User: My target is a PqqD family protein from Knoellia, and my binder is a nanobody.

Target sequence: MKVQRRQDQVVDWLSRDGETIVLARRSIVRLSDVGAAVFALTERPVDIEDLARGLEAEFGPPGSGSALAATTDAVTELVRHGVVRRSE

Starting nanobody: QVQLQESGGGLVQAGGSLRLSCAASGRTSSIGVVGWFRQAPGKEREFVAAVFWKNGITYNADSVKGRFTISRDNAKNTVSLQMNSLKPEDTAVYYCAALLKGSSTDSTVDYWGQGTQVTVSS

Predicted complex (target, then binder):
Amino acid sequence: MKVQRRQDQVVDWLSRDGETIVLARRSIVRLSDVGAAVFALTERPVDIEDLARGLEAEFGPPGSGSALAATTDAVTELVRHGVVRRSE
Amino acid sequence: QVQLQESGGGLVQAGGSLRLSCAASGRTSSIGVVGWFRQAPGKEREFVAAVFWKNGITYNADSVKGRFTISRDNAKNTVSLQMNSLKPEDTAVYYCAALLKGSSTDSTVDYWGQGTQVTVSS
């Protein structure tokens, strides 16, 4: 499973003062620190397990559960907001 | 709570101009970004323009660059959209939208206005 930015939906984005704001065709999305890292790491398609390793390296292990489970949850939120998509 | 009210819509001929306003009330100090979206009949809502409240940086969608200008008046808690060189494809209901300042979680538009109709006749 791979994750990538919805290039067809993302108009632009800005990172300023510790915030990342994505301007999408149908909404405006503010990203958490984790969401911003997912966004930054998915310019090209990335395997979700590789994404999880990258996030764990940056933020450390999650407070509970596995890094893959936490990454899957973060990706699910960004898919719901139309910022990223899943692919095979 | 934030309330948003659009005004300034109407009927205009192609090539004409309109200025939309979005008045914000309530807890307006919590606003981070204000944007305009539009929805034409039978189409999905689409982004038009946004202004970042803190620094005044603006962004326009490619389809309206050079024709539309978003601006803010913090003293009046209003955001305006100056629309010049209007085309029939600009016909839509225009919605003001507000995204609140920082949160530890991902979030999307928190508040939408009721919409104002813009009709551009050929």

What does the site look like?

Advisor: It consists mostly of strands, with loops and helices alongside. The target offers hydrophobic Leu14, Ile21, Leu23 and Ile28 among charged residues such as Asp12, Glu19, Arg26 and Arg30. The nanobody meets them with CDR2, CDR3 and part of its framework. Numbering runs sequentially along each chain, without an antibody scheme. All structures and binding effects here are computed, not measured.

User: Does Leu99Gly with Thr105Arg weaken the binder's interaction with the target?

Advisor: Yes, it is predicted to weaken it, so the starting design remains the baseline. Binder Leu99 rests against target Ile21, Ile28 and Arg30, while Thr105, also in CDR3, only grazes the target. The candidate cannot be placed reliably, so its contacts are unknown. Losing leucine's hydrophobic packing is a plausible cause, though the two mutations are not separated.

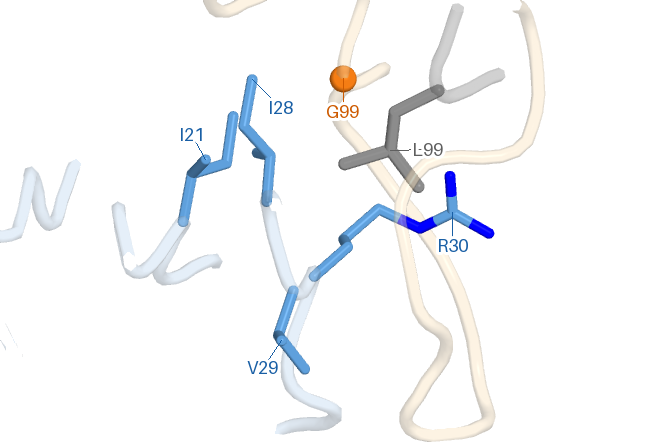
Leu99Gly near target Ile21, Ile28 and Arg30, with the old side chain in gray, the new in orange and target residues in blue. Dashes in these pictures mark polar contacts in a single prediction; the description keeps to bonds found in a majority of the models.

User: Is it correct to say that Tyr59Lys outperforms the baseline?

Advisor: Correct; its predicted binding is far better, and it becomes the baseline. In CDR2, both side chains lie against target Asp12 and Leu23, but lysine adds a salt bridge to Asp12. Its long stem probably preserves the packing while its charged tip complements the acid. Binder Ala50 and Ile57 also gain contact with target Leu23 and Leu14, respectively.

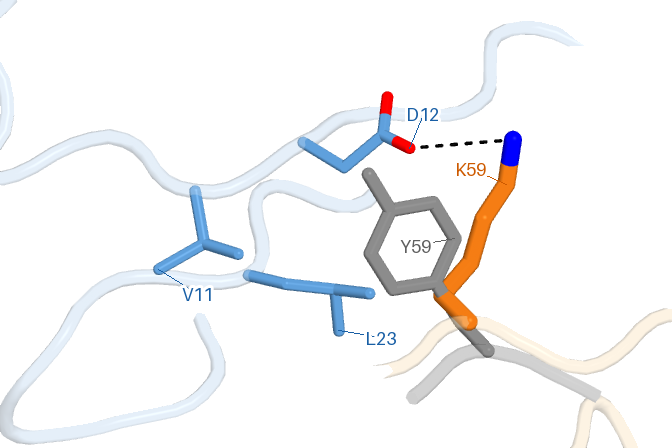
Tyr59Lys beside target Val11, Asp12 and Leu23.

User: I'm thinking about Ser104Arg. Worth it?

Advisor: Not for binding; little change is expected, and the baseline stays. This CDR3 serine only brushes target Ser32, whereas arginine forms a salt bridge with target Asp33. The cost of desolvating and ordering a flexible side chain may cancel the attraction.

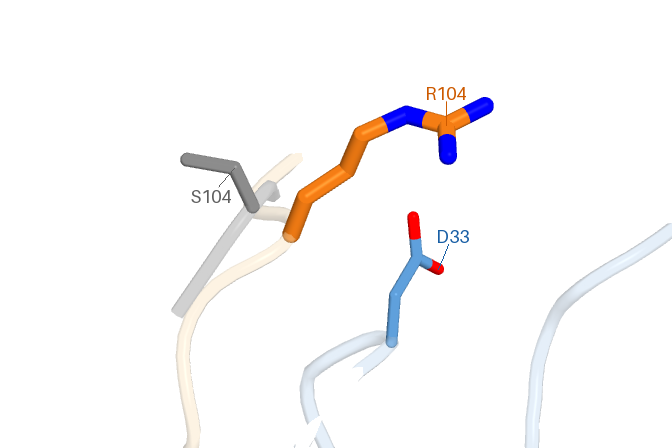
Ser104Arg with target Asp33.

User: Is the interaction likely to be reinforced by Asp106Glu with Ser107Gly?

Advisor: Yes, the prediction is stronger binding, and both CDR3 mutations enter the baseline. Binder Asp106 hydrogen-bonds to target Ser32; the longer glutamate instead reaches target His81, packing and hydrogen-bonding there despite the like charge of nearby Glu77. Binder Gly107 gives up serine's side-chain bond to target Arg30 but keeps the backbone pairing. Binder Ser104 and Thr105 gain hydrogen bonds to target Asp33 and Arg30, so the benefit may come from the loop resettling.

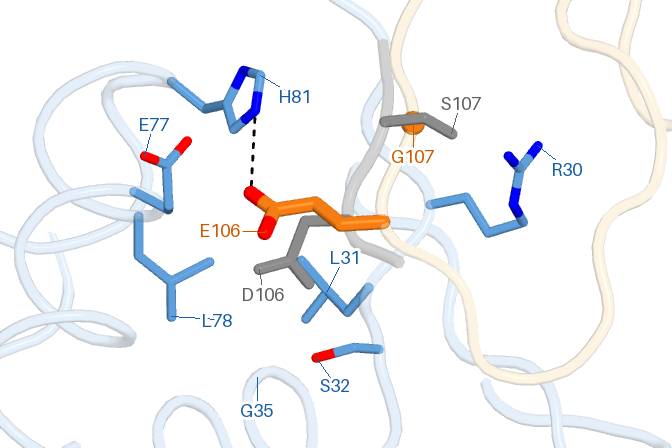
Asp106Glu and Ser107Gly among target Arg30, Ser32, Glu77 and His81.

User: Is Thr105Glu with Thr108Asp harmful or helpful?

Advisor: Neither, apparently: computed binding is similar, so the baseline holds. Binder position 105 keeps its backbone bond to target Arg30 but loses the side-chain one. Binder position 108 stays against target His81 while losing hydrogen bonds to Ser27 and Ile28. Neighboring CDR3 bonds to target Asp33 and His81 also disappear. The contacts do not explain why this costs so little.

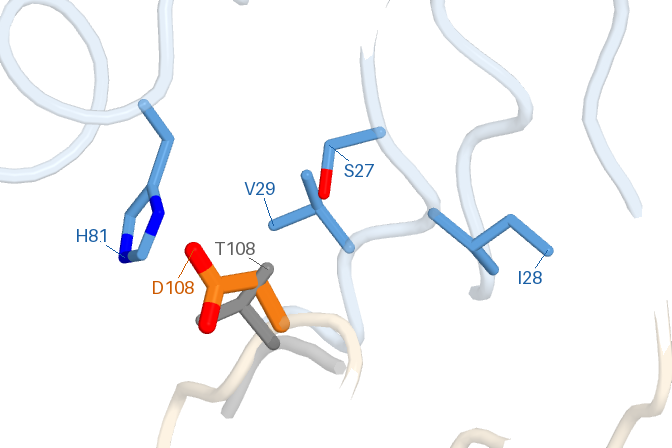
Thr108Asp beside target Ser27, Ile28 and His81.

User: Does Lys54Glu with Ser104Gly weaken the interaction?

Advisor: No, the modelled interaction is essentially unaffected, and neither mutation is adopted. CDR2 loses the salt bridge from Lys54 to target Asp17, and CDR3 loses the hydrogen bond from Ser104 to target Asp33. Both links seem dispensable, perhaps because water replaces them readily.

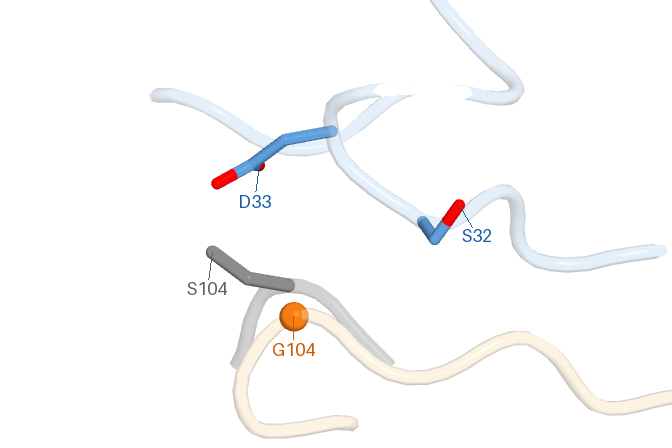
Ser104Gly near target Ser32 and Asp33.

User: Is it correct that Gly32Asn with Lys54Glu outperforms the baseline?

Advisor: Incorrect; predicted performance is on par, leaving the baseline unchanged. In CDR1, asparagine just reaches target Glu19 and Ile21, where glycine has no lasting contact. Binder Glu54 gives up the bridge to target Asp17 and only skims Arg16. Binder Val33 also loses its packing against target Ile21 and Ile28, without evident net cost.

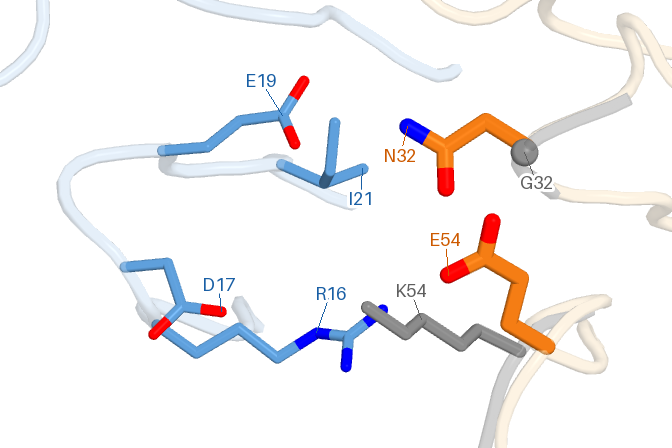
Gly32Asn and Lys54Glu with target Arg16, Asp17, Glu19 and Ile21.

User: I'm considering Gly35Asp, Ile57Met, Gly102Arg and Gly107Ala together in the binder. Worth it?

Advisor: Probably not; binding is predicted to fall sharply, so the baseline stands. In that baseline, Gly35 of CDR1 lies near target Ile28, Ile57 of CDR2 contacts target Leu14, and the CDR3 glycines make backbone bonds to target Glu19 and Arg30. No dependable arrangement emerges for the candidate. Replacing glycines could crowd the interface or restrict the backbone, but no single mutation can be blamed.

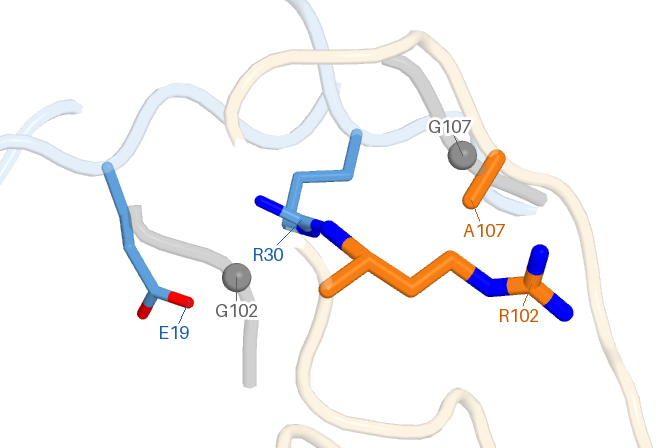
Gly102Arg and Gly107Ala with target Glu19 and Arg30.

User: Is the interaction likely to be reinforced by Val33Ile, Gly102Arg, Thr105Ile and Gly107Arg?

Advisor: No, it is predicted to be badly undermined, and none is kept. Binder Ile33 retains valine's partners, and Arg107 retains the backbone pairing with target Arg30. However, binder Arg102 loses the bond to target Glu19, Ile105 loses those to target Arg30, and packing on target Ile21 and Leu23 thins. Added positive charge near target Arg30 may unsettle CDR3, even though binder Glu106 gains bonds to target Ser32.

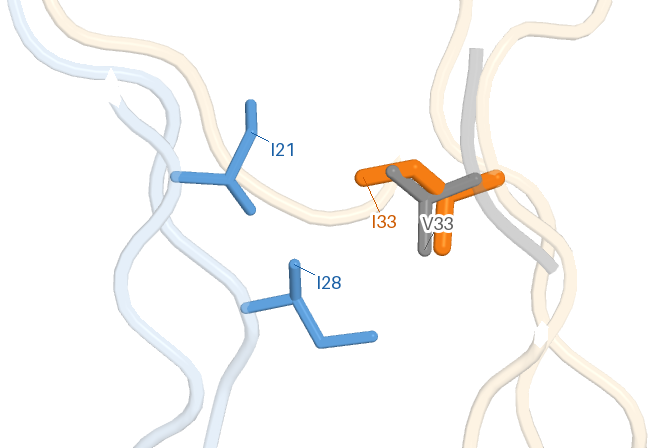
Val33Ile beside target Ile21 and Ile28.

User: Is combining Phe52Tyr, Leu100Phe, Thr105Met and Glu106Asp harmful or helpful?

Advisor: Harmful, apparently, with a large predicted loss; the baseline stays. In CDR2, Tyr52 still meets target Leu14 and Ile21 but no longer Leu23, perhaps because a hydroxyl suits this hydrophobic patch poorly. Binder Phe100 keeps its backbone bond to target Arg30, whereas Met105 loses threonine's bonds there. Binder Asp106 switches from target His81 back to Ser32. Several of these changes could contribute.

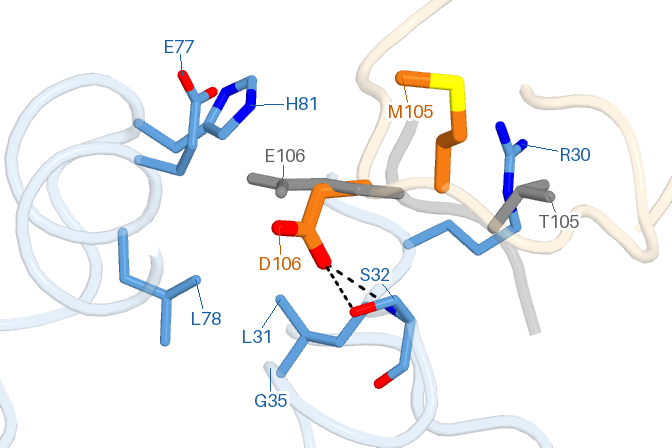
Glu106Asp and Thr105Met among target Arg30, Ser32, Glu77 and His81.

User: Does Lys59Val weaken the interaction?

Advisor: Yes, it greatly weakens predicted binding, so lysine stays. Valine still touches target Asp12 and Leu23 but cannot form the salt bridge. Binder Ile57 also leaves target Leu14, and Thr105 loses a bond to target Arg30. Since both tyrosine and valine fare far worse than lysine, charge pairing is probably what matters here.

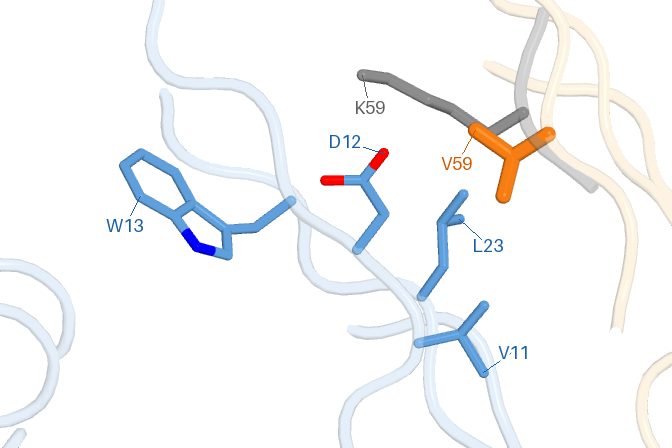
Lys59Val beside target Asp12, Trp13 and Leu23.

User: Is it correct to say that Ser104Gly alone outperforms the baseline?

Advisor: Incorrect; it is computed to be on par, and serine stays. Glycine merely grazes target Ser32 and Asp33, without serine's hydrogen bond to the latter, and binder Thr105 loses a bond to target Arg30. With serine, arginine and glycine performing alike, binder position 104 appears permissive.

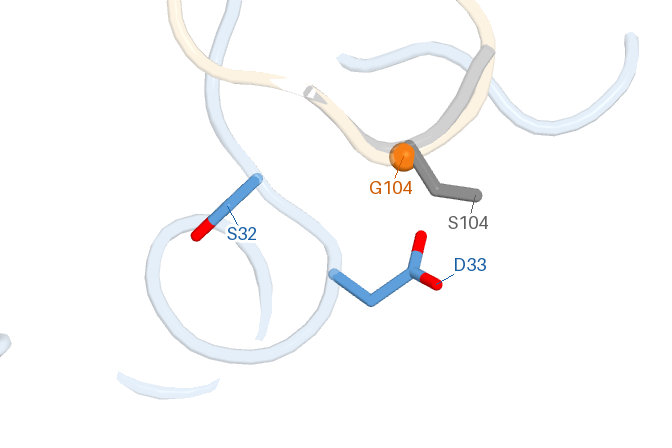
Ser104Gly with target Ser32 and Asp33.

User: How about Gly32Asn, Ser104Gly, Thr105Glu and Thr108Asp together? Worth it?

Advisor: Probably, yes. A gain in binding is predicted, and this candidate becomes the baseline. Binder Asn32 now hydrogen-bonds to target Glu19, and Glu105 replaces threonine's side-chain bond to target Arg30 with a salt bridge. Binder Gly104 and Asp108 shed their predecessors' hydrogen bonds, while Glu106 moves from target His81 to Leu31 and Ser32. Each mutation appears in an earlier neutral candidate, where the new Glu19 bond and Arg30 bridge are absent, so the benefit seems to depend on the combination.

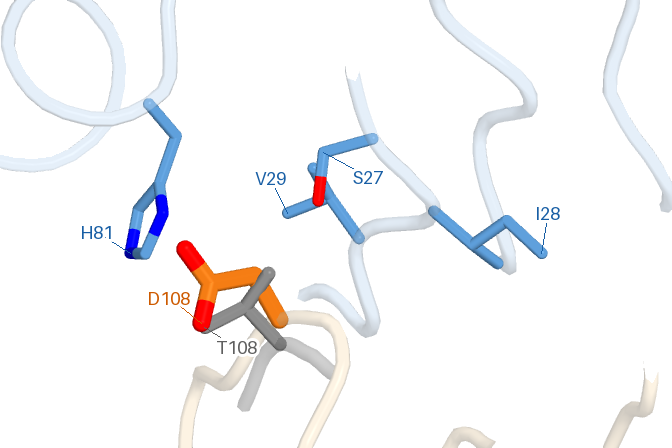
Thr108Asp near target Ser27, Ile28, Val29 and His81.

User: Is the interaction likely to be reinforced by Asn55Glu, Ile57Leu, Asp108Ser and Val109Ala?

Advisor: No, it is expected to stay much as it is, and so the baseline holds. In CDR2, Glu55 gains a salt bridge to target Arg16, while Leu57 leaves that residue but stays on target Leu14. In CDR3, Ser108 trades packing for a hydrogen bond at target His81, and Ala109 keeps its backbone bond to target Ile28 but loses valine's packing. Gains and losses may cancel.

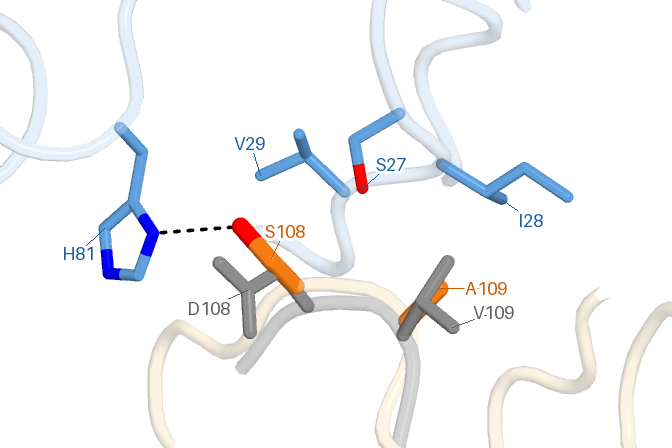
Asp108Ser and Val109Ala beside target Ser27, Ile28 and His81.

User: Is the combination of Leu100Gln, Gly102Trp, Asp108Ser and Val109Met harmful or helpful?

Advisor: Harmful, apparently: modelled binding drops steeply, and none carries forward. Binder Gln100 and Met109 preserve the backbone bonds to target Arg30 and Ile28, but Trp102 finds no stable partner and Ser108 only brushes target His81. Elsewhere, binder Val33, Phe52 and Lys54 lose contact with target Ile28, Leu23 and Asp17, respectively. Tryptophan in place of glycine may distort CDR3, although its effect is not isolated.

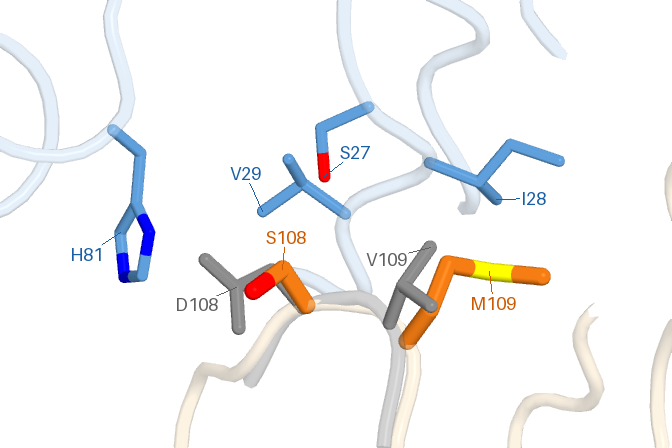
Asp108Ser and Val109Met beside target Ser27, Ile28 and His81.

User: Does Trp53Leu with Lys54Glu weaken the interaction?

Advisor: No, predicted binding is essentially unaffected, and the baseline is retained. Neither tryptophan nor leucine at CDR2 position 53 engages the target consistently. Binder Glu54 loses the salt bridge to target Asp17, again suggesting that this pair contributes little.

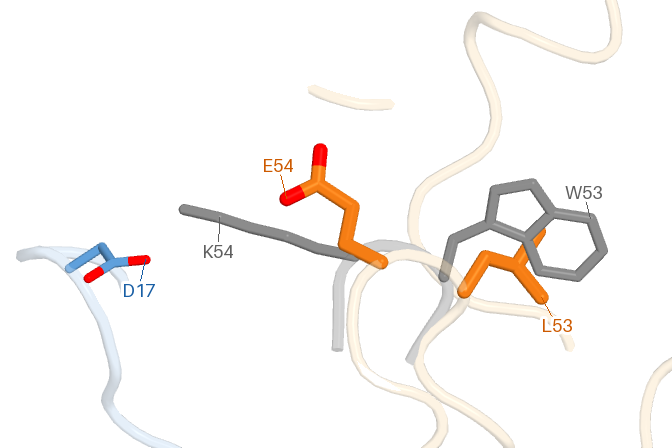
Lys54Glu and Trp53Leu with target Asp17.

User: Which design comes out best overall?

Advisor: The one carrying Gly32Asn, Tyr59Lys, Ser104Gly, Thr105Glu, Asp106Glu, Ser107Gly and Thr108Asp. It is predicted to bind far better than the start, and its interface is modelled with confidence.

Final sequence: QVQLQESGGGLVQAGGSLRLSCAASGRTSSINVVGWFRQAPGKEREFVAAVFWKNGITKNADSVKGRFTISRDNAKNTVSLQMNSLKPEDTAVYYCAALLKGSGEEGDVDYWGQGTQVTVSS

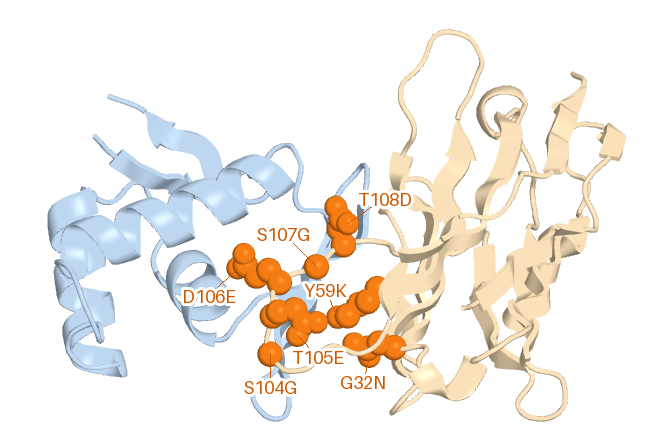
The whole final complex, with the target in pale blue, the binder in pale orange and side chains that differ from the start as orange spheres.

User: So what does this target want from a binder?

Advisor: The predictions most clearly favor lysine at binder position 59, paired with target Asp12. They also favor keeping hydrophobic Phe52 and Leu99 over the target's Leu14, Ile21, Leu23 and Ile28, though that evidence comes from combined mutations. Framework Phe37, Glu44 and Phe47 hold the region around target Arg25 and Arg26, but no candidate varies them.

In CDR3, the favored design pairs the backbones of Gly107 and Val109 with target Arg30 and Ile28. Glutamates at binder positions 105 and 106 meet target Arg30 and Ser32, and Asn32 in CDR1 reaches target Glu19. These polar choices are supported as combinations, not individually.

The predictions argue against an uncharged residue at binder position 59. They also suggest caution with bulky replacements for binder Gly102 or Gly107 and hydrophobic residues at 105, all seen only in much poorer combinations. Binder positions 53, 54 and 104 tolerate the mutations tried, even when a salt bridge comes or goes, so the predicted value of a charge pair depends on where it sits.